# Varying a helical minibinder against a pRiA4b Orf3-like domain

The surface this binder covers is made mostly of loops, with a few strand residues alongside, and it mixes aromatic rings, acidic side chains and exposed backbone. It belongs to a plasmid pRiA4b Orf3-like domain-containing protein.

Target sequence: MAKKAPTAIYQLKISLRDARPPIWRRLLVADTTTLAKLHEIIQIAMGWENYHLHQFITDRTFYGKPSADDWDEVLDERKYTLAQIAPTLKQKFQYEYDFGDGWRHDVLVEKILAPEPKQKYPVCIKGKRACPPENVGGVWGYEEFVAAIQDPAHLEHDSYLDWVGGEFDPEAFALAQINEELGEL

Starting binder, 66 residues: SVEWYAREISKLRQEIEHYEELQRQDPGRYELFSAVLAKDYAKLGRLRREYAVELRRARRHGHHHR

Computed backbone of the complex, before any changes:
Amino acid sequence: MAKKAPTAIYQLKISLRDARPPIWRRLLVADTTTLAKLHEIIQIAMGWENYHLHQFITDRTFYGKPSADDWDEVLDERKYTLAQIAPTLKQKFQYEYDFGDGWRHDVLVEKILAPEPKQKYPVCIKGKRACPPENVGGVWGYEEFVAAIQDPAHLEHDSYLDWVGGEFDPEAFALAQINEELGEL
Amino acid sequence: SVEWYAREISKLRQEIEHYEELQRQDPGRYELFSAVLAKDYAKLGRLRREYAVELRRARRHGHHHR
């Protein structure tokens, strides 16, 4: 089946809310990108492992995977595109991942551009810092984790390093690897 | 707000159910999932206590809407 051709490219800045120092990514994505696809793109660009629940929030509207739960009016993320939910330059919306740890991402529409003929989309063009480890306990847990692994005298130094797999660099940002994975979508 | 707590509690209950299903599907990682679930259940308890406080506060001030 023919894919819907993009008429515009959105430049998005995705920032992990309350993370200090800032953890963020800058992406170029087609305006026709569904929210279901955008979820996959954000997971790869950030470095999340995609085994928790998520949702998008724009104003008072929630988008995600529909459930039998009648409590939440959650719209089907497969049926809405980026252009439909964020048609305005400088518009912001939220992406929340892991309802236990509460990772909130601010998504800002920085620019709306014409597609470039030889450019592949989606693509990550810039970013800063590593994704926090899965299940580290949200922003507060991450701050304690980083403090512990950076201080050999910390009581939990060795246990946190063992838990994360031996080493963790909070400043790491692997642009080439992110784009390799984005190319496989 | 009262509505905010209700939504947060609902979302956390959905996440817990999701993880309990993952735990059933992969018994070999039971301990890993149990650690995450214990953290989530503790958070749920905190949210429920804060929600109860917020409900009592809303009842004391809820009659000014006219």
């Amino acid at each position: 089946m023919a894919k819907k051709a993009p008429t515009a490219i959105y430049q998005l800045k995705i920032s992990l809310r309350d993370a200090r120092p800032p953890i963020w990514r800058r992406l170029l994505v087609a305006d026709t990108t569904t929210l279901a696809k955008l979820h996959e793109i954000i997971q790869i660009a950030m470095g999340w492992e995609n085994y928790h629940l998520h949702q998008f929030i724009t104003d008072r509207t929630f988008y995600g995977k529909p459930s039998a739960d009648d409590w939440d009016e959650v719209l089907d993320e497969r049926k809405y595109t980026l252009a439909q939910i964020a048609p305005t330059l400088k518009q912001k919306f939220q992406y929340e991942y892991d309802f236990g740890d509460g990772w909130r991402h601010d998504v800002l529409v920085e620019k709306i551009l014409a597609p470039e003929p030889k450019q592949k989309y989606p693509v990550c063009i810039k970013g800063k810092r590593a994704c926090p480890p899965e299940n580290v306990g949200g922003v507060w847990g991450y701050e304690e984790f980083v403090a512990a692994i950076q201080d050999p005298a910390h009581l939990e130094h060795d246990s946190y390093l063992d838990w994360v797999g031996g080493e963790f660099d909070p400043e790491a940002f692997a642009l080439a690897q992110i784009n390799e994975e984005l190319g496989e979508l | 707000s009262v509505e905010w707590y209700a939504r947060e509690i609902s979302k956390l209950r959905q996440e817990i159910e999701h993880y309990e299903e993952l735990q059933r599907q992969d018994p070999g990682r039971y301990e890993l999932f149990s650690a995450v679930l214990a953290k989530d259940y503790a958070k749920l308890g905190r949210l429920r206590r804060e929600y109860a406080v917020e409900l009592r506060r809303a009842r004391r001030h809820g009659h000014h809407h006219r």

All structures and effects here come from computational prediction of the binding interface, not from measurement. Each variant is built on, and compared with, the best design so far, called the template.

## 1. Leu12Arg and Glu15Pro

This variant looks like a far worse binder than the template, with no reliable predicted pose. In binder helix 1, Leu12 only grazes target Phe99 and Gly100, while Glu15 hydrogen-bonds to target His52 and the Leu53 backbone and packs against both and Phe99. Proline cannot make those bonds and tends to disrupt helices, although the arginine may contribute too.

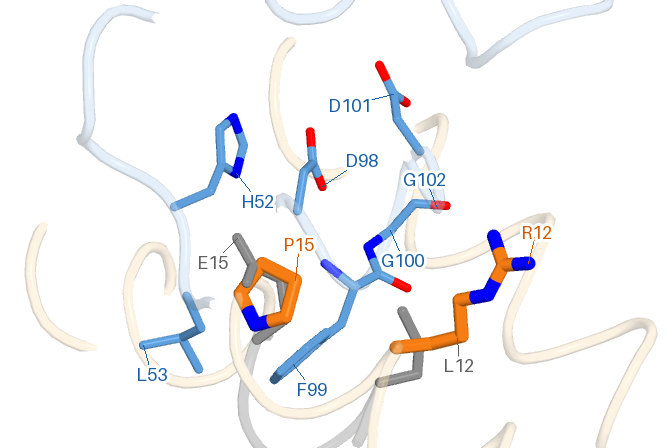
Glu15Pro and Leu12Arg overlaid on the template pose near target His52, Leu53 and Phe99, with old side chains gray, new ones orange and target residues blue. These views use one predicted model apiece and draw its polar contacts as dashes; the description keeps to bonds found in a majority of the models.

## 2. Leu12Trp and Leu22Phe

Given these replacements, the model would expect greatly diminished binding, and it finds no convincing pose. Both helix 1 leucines lie at the margin of contact, Leu12 by target Phe99 and Gly100, and Leu22 by target Tyr51. One or both larger rings may simply not fit.

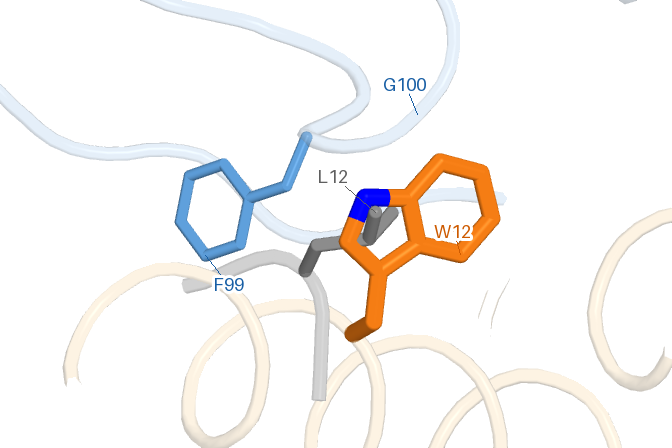
Leu12Trp beside target Phe99 and Gly100.

## 3. Glu31Ala and His65Ser

This variant is predicted to gain a great deal of affinity, and it becomes the template. Neither position 31 in helix 2 nor position 65 in a loop holds steady contact with the target, before or after. Elsewhere, binder Ser10 gains a hydrogen bond to the target Asp69 backbone, and binder Gln14 packs against that residue. The effect appears indirect, perhaps through removing a negative charge near an acidic target, but neither replacement is tested alone.

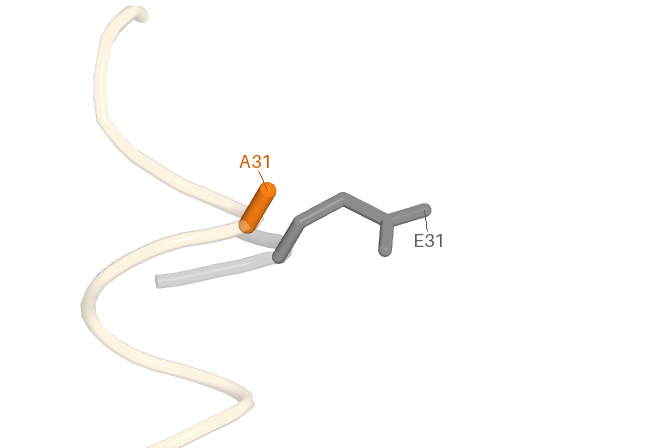
Glu31Ala, with no target residue close enough to draw.

## 4. His18Asp

Swapped into the template, His18Asp severely impairs predicted binding and leaves the pose unresolved. Binder His18, in helix 1, hydrogen-bonds to the target Tyr51 backbone and lies against His52 and Leu53. Aspartate probably fails because it has no ring to pack and normally no side-chain hydrogen to donate.

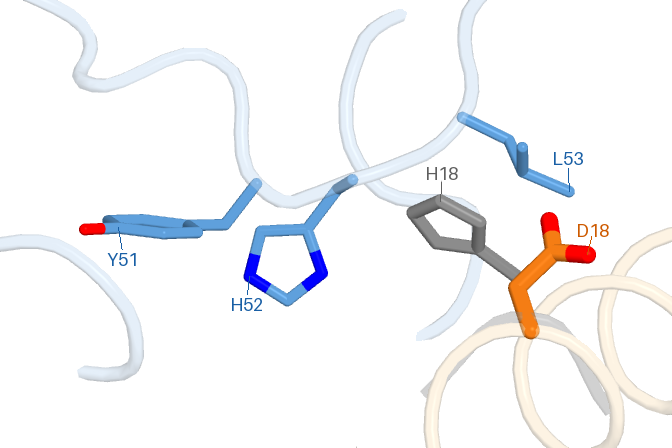
His18Asp overlaid on the template pose by target Tyr51, His52 and Leu53.

## 5. Tyr19Asp

The Tyr19Asp variant looks like a much weaker binder, and the model cannot place it with confidence. Binder Tyr19, in helix 1, rests on target Tyr51 and His52. A short, charged side chain is plausibly a poor neighbour for these rings, since covering it would cost it favorable contact with water.

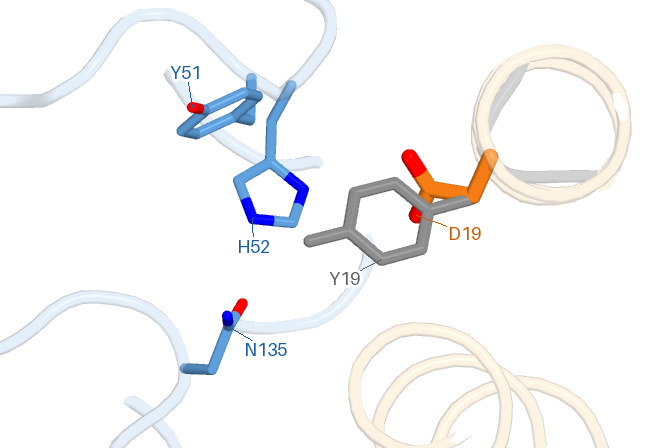
Tyr19Asp overlaid on the template pose by target Tyr51, His52 and Asn135.

## 6. Asp40Asn

Given Asp40Asn, the model would expect improved binding, so the replacement is carried forward. This helix 2 position only brushes target Gly100 in either form, so no new contact explains the gain. Asparagine keeps the shape but drops the charge, which may ease repulsion from the target loop carrying Asp98 and Asp101.

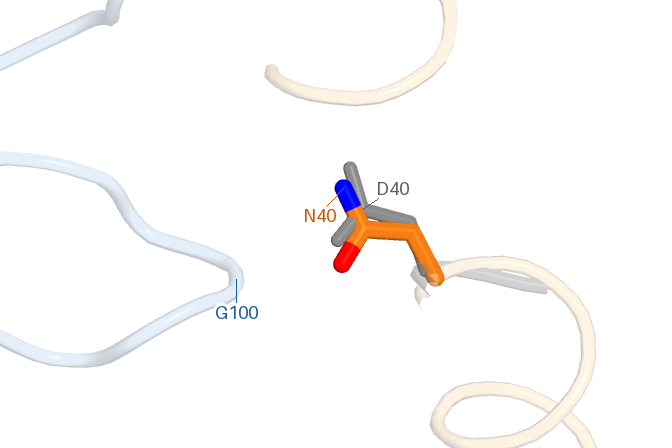
Asp40Asn beside target Gly100.

## 7. Leu12Val and His18Asn

This variant is predicted to lose much of its affinity. Binder Asn18 keeps the hydrogen bond to the target Tyr51 backbone and the packing on Leu53, but loses His52. Binder Val12 still grazes target Phe99, though no longer Gly100. Binder Lys43 gains packing on Gly100, while Ser10 loses a bond to the target Trp71 backbone. The histidine ring may matter beyond its hydrogen bond, but the valine could share the blame.

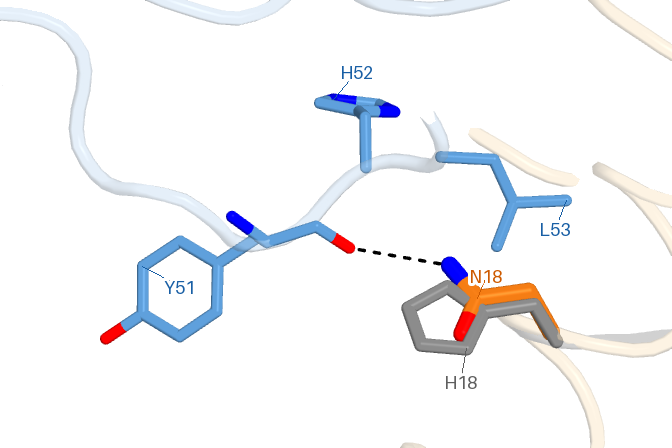
His18Asn beside target Tyr51, His52 and Leu53.

## 8. Tyr19Ile and Gln23Arg

Swapped in together, these replacements boost predicted binding, and both join the template. Binder Ile19 touches target Tyr51 and His52 more lightly than tyrosine did, while Phe33 of binder helix 2 now packs on Tyr51. Position 23, in helix 1, has no lasting target contact either way. The smaller nonpolar residue may let the rings repack, or arginine may help through overall charge. Position 19 evidently need not be aromatic, which suggests that aspartate's trouble was its charge or shortness.

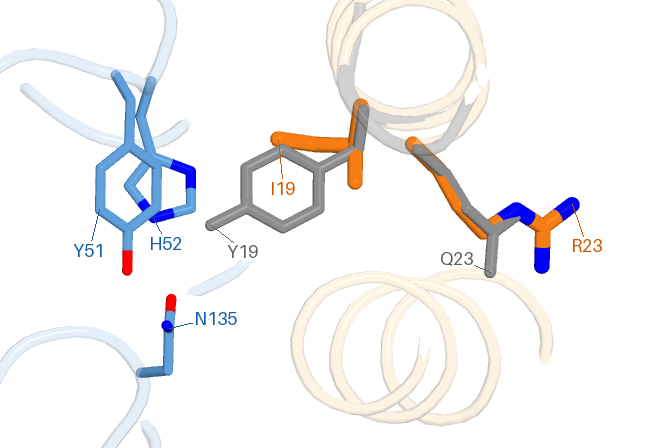
Tyr19Ile and Gln23Arg, with target Tyr51, His52 and Asn135.

## 9. Glu15His and Leu22Gly

This variant looks like a far poorer binder, with no dependable predicted pose. In the template, binder Glu15 hydrogen-bonds to target His52 and the backbones of Leu53 and Phe99, and binder Leu22 now packs on target Tyr51. Histidine is unlikely to reproduce that network, while glycine removes the packing and tends to loosen a helix. Either could account for the loss.

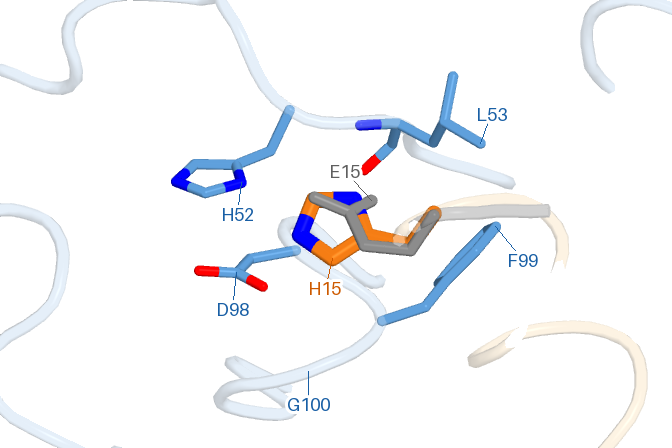
Glu15His overlaid on the template pose among target His52, Leu53, Asp98 and Phe99.

## 10. Glu8Asp and Phe33Val

Given these replacements, the model would expect diminished binding. Glu8, in binder helix 1, forms a salt bridge with Arg104 on a target strand, which the shorter aspartate scarcely reaches. Binder Val33 loses the phenylalanine's contact with target Tyr51. Binder Leu22 also leaves Tyr51, and Ser10 loses its bond to the target Trp71 backbone. Reach seems to matter, though the shortenings cannot be judged separately.

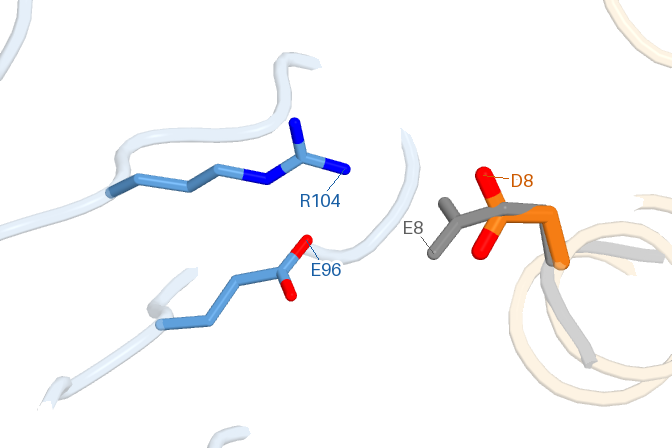
Glu8Asp beside target Glu96 and Arg104.

## 11. Ser10Asn

The Ser10Asn variant is predicted to keep about the same affinity, and the template stands. Ser10, in binder helix 1, hydrogen-bonds to the backbones of target Asp69 and Trp71. Asparagine keeps the Asp69 bond and packs on Trp71 instead, while binder Gln14 adds a bond to Asp69. These small polar residues appear to serve about equally well.

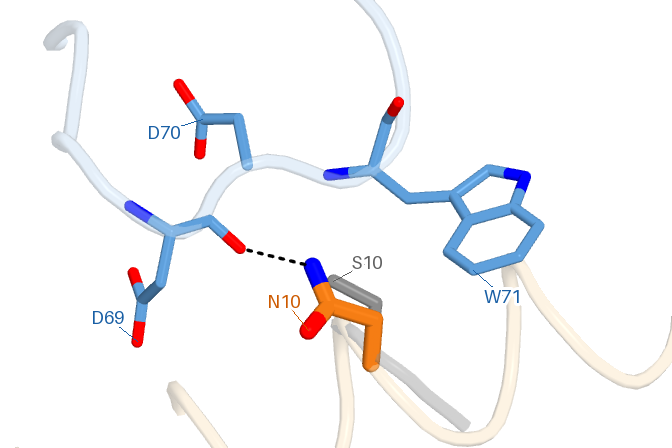
Ser10Asn beside target Asp69, Asp70 and Trp71.

## 12. Ala6Gly and Gln14Ser

Swapped into the template, this helix 1 pair leaves predicted binding essentially unaltered and is not kept. Binder Gly6 retains little of alanine's packing on target Trp71. Binder Ser14 gives up glutamine's hydrogen bonds to target Asp70 and the Asp69 backbone, and merely skims Leu53. Those bonds may be worth little because water can replace them.

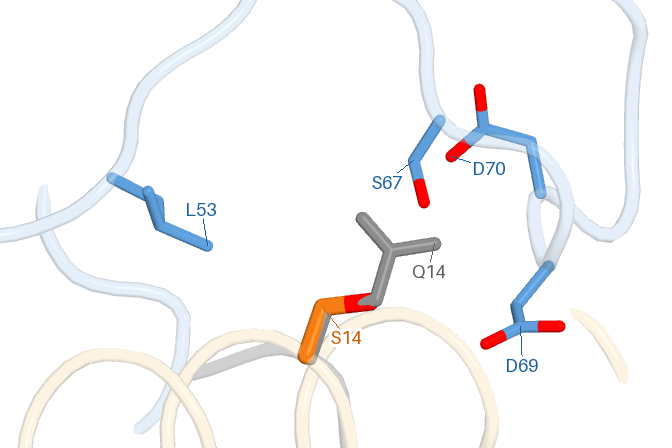
Gln14Ser near target Leu53, Ser67, Asp69 and Asp70.

## 13. Arg7Ser and Lys39Tyr

This variant looks like a much worse binder, and its predicted placement is uncertain. Arg7, in binder helix 1, packs on target Phe62 and Trp71 and forms a salt bridge with Asp72. Lys39, in helix 2, pairs with target Asp101 and hydrogen-bonds to the Asn135 backbone. Each replacement removes a positive charge facing an aspartate, a likely cause whose shares are unknown.

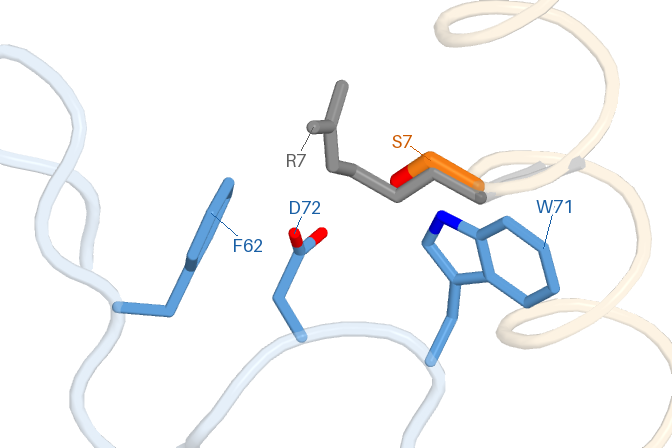
Arg7Ser overlaid on the template pose by target Phe62, Trp71 and Asp72.

## 14. Glu15Lys

Given Glu15Lys, the model would expect sharply diminished binding, and no credible pose emerges. Binder Glu15 sits close to target Asp98, so a positive charge might seem attractive. Lysine, however, cannot accept hydrogen bonds as glutamate can. This lone replacement suggests that the bonds to target His52 and the nearby backbone outweigh any repulsion.

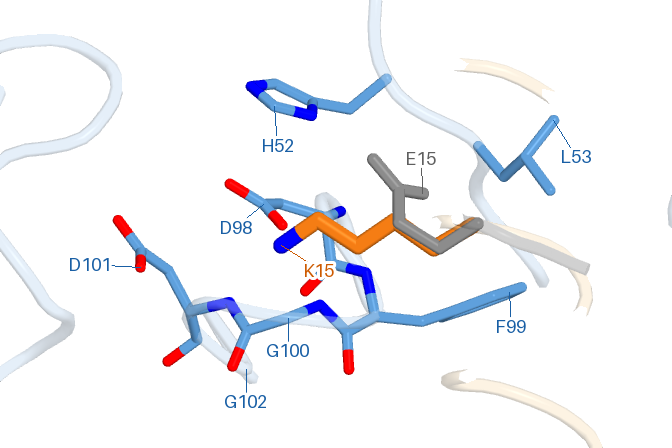
Glu15Lys overlaid on the template pose among target His52, Leu53, Asp98 and Phe99.

## 15. Glu15Tyr and Arg29Met

This variant is predicted to lose affinity heavily, again without a settled pose. Arg29, in a binder loop, has only glancing contact with target Tyr51. Tyr15 is the likelier cause, putting a bulky ring where glutamate bonds between target His52 and Phe99, although the methionine is not tested separately.

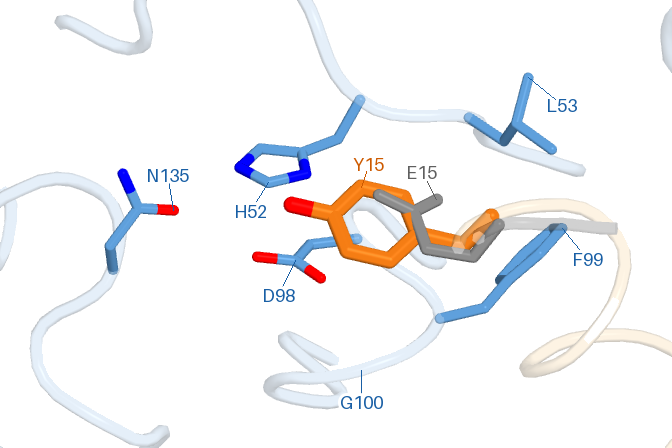
Glu15Tyr overlaid on the template pose among target His52, Leu53, Asp98 and Phe99.

## 16. Ala6Val and Arg7Glu

Swapped into the template, these replacements greatly impair predicted binding. The pose shifts, and neither new residue holds on to the target, whereas binder Ala6 and Arg7 both lay against target Trp71. Binder Ser10 loses its bonds to the target backbone, and Gln14 its bond to target Asp70. Reversing the charge opposite target Asp72 may push this end of the helix away.

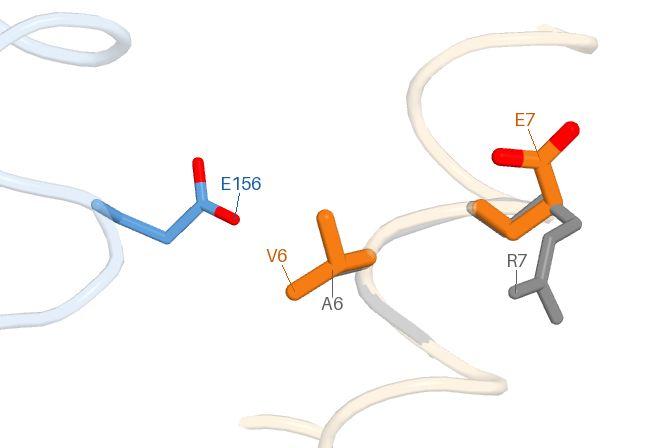
Arg7Glu and Ala6Val, with the old binder overlaid on the new pose and target Glu156 drawn.

## 17. Arg7Glu

Alone, Arg7Glu looks like a far worse binder than the template, with no trustworthy predicted pose. The reversal is therefore damaging without Ala6Val. Glutamate would face target Asp72 with a like charge, and it lacks the long, flat-tipped side chain that arginine lays against Phe62 and Trp71.

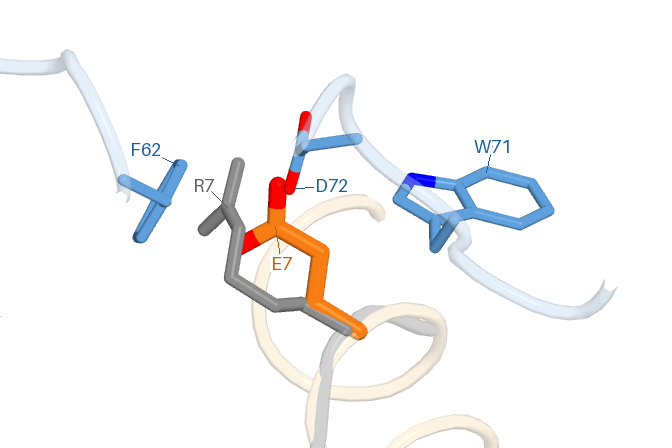
Arg7Glu overlaid on the template pose by target Phe62, Trp71 and Asp72.

## The best design

The best design is variant 8, carrying Tyr19Ile, Gln23Arg, Glu31Ala, Asp40Asn and His65Ser. It is predicted to bind far better than the starting design, with a confidently modelled interface.

Final sequence: SVEWYAREISKLRQEIEHIEELRRQDPGRYALFSAVLAKNYAKLGRLRREYAVELRRARRHGHHSR

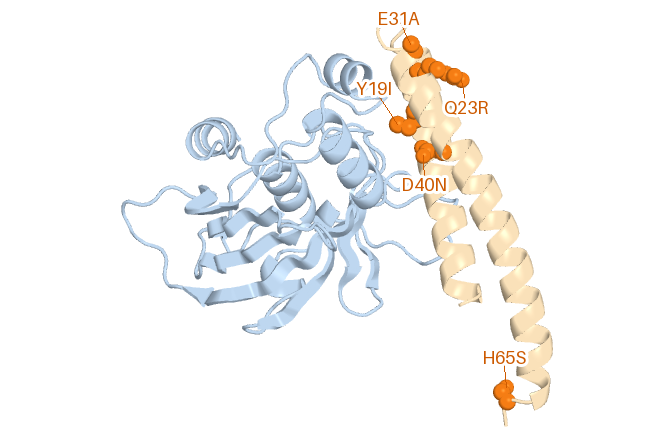
The final complex, with the target pale blue, the binder pale orange and side chains that differ from the start as orange spheres.

## What this target wants

The predictions favor keeping three anchors on binder helix 1: Arg7 against target Phe62, Trp71 and Asp72; Glu15 bonding to target His52 and the Leu53 and Phe99 backbones; and His18 against target Tyr51 to Leu53. Each suffers when replaced alone.

Evidence from paired replacements more tentatively favors a long acid at binder position 8 for target Arg104, lysine at 39 for target Asp101, leucine at 12, and sizeable nonpolar residues at 22 and 33 around target Tyr51. Binder Lys11 pairs with target Glu96 but is untested. Position 10 accepts serine or asparagine, positions 6 and 14 tolerate trimming, and position 19 accepts tyrosine or, alongside Arg23, isoleucine.

The predictions disfavor acids at binder positions 7, 18 and 19, and every substitute tried at 15. Each predicted gain makes the binder less negative or more positive, so they appear to favor shedding peripheral negative charge, most clearly at position 40, while keeping the glutamates that have specific partners.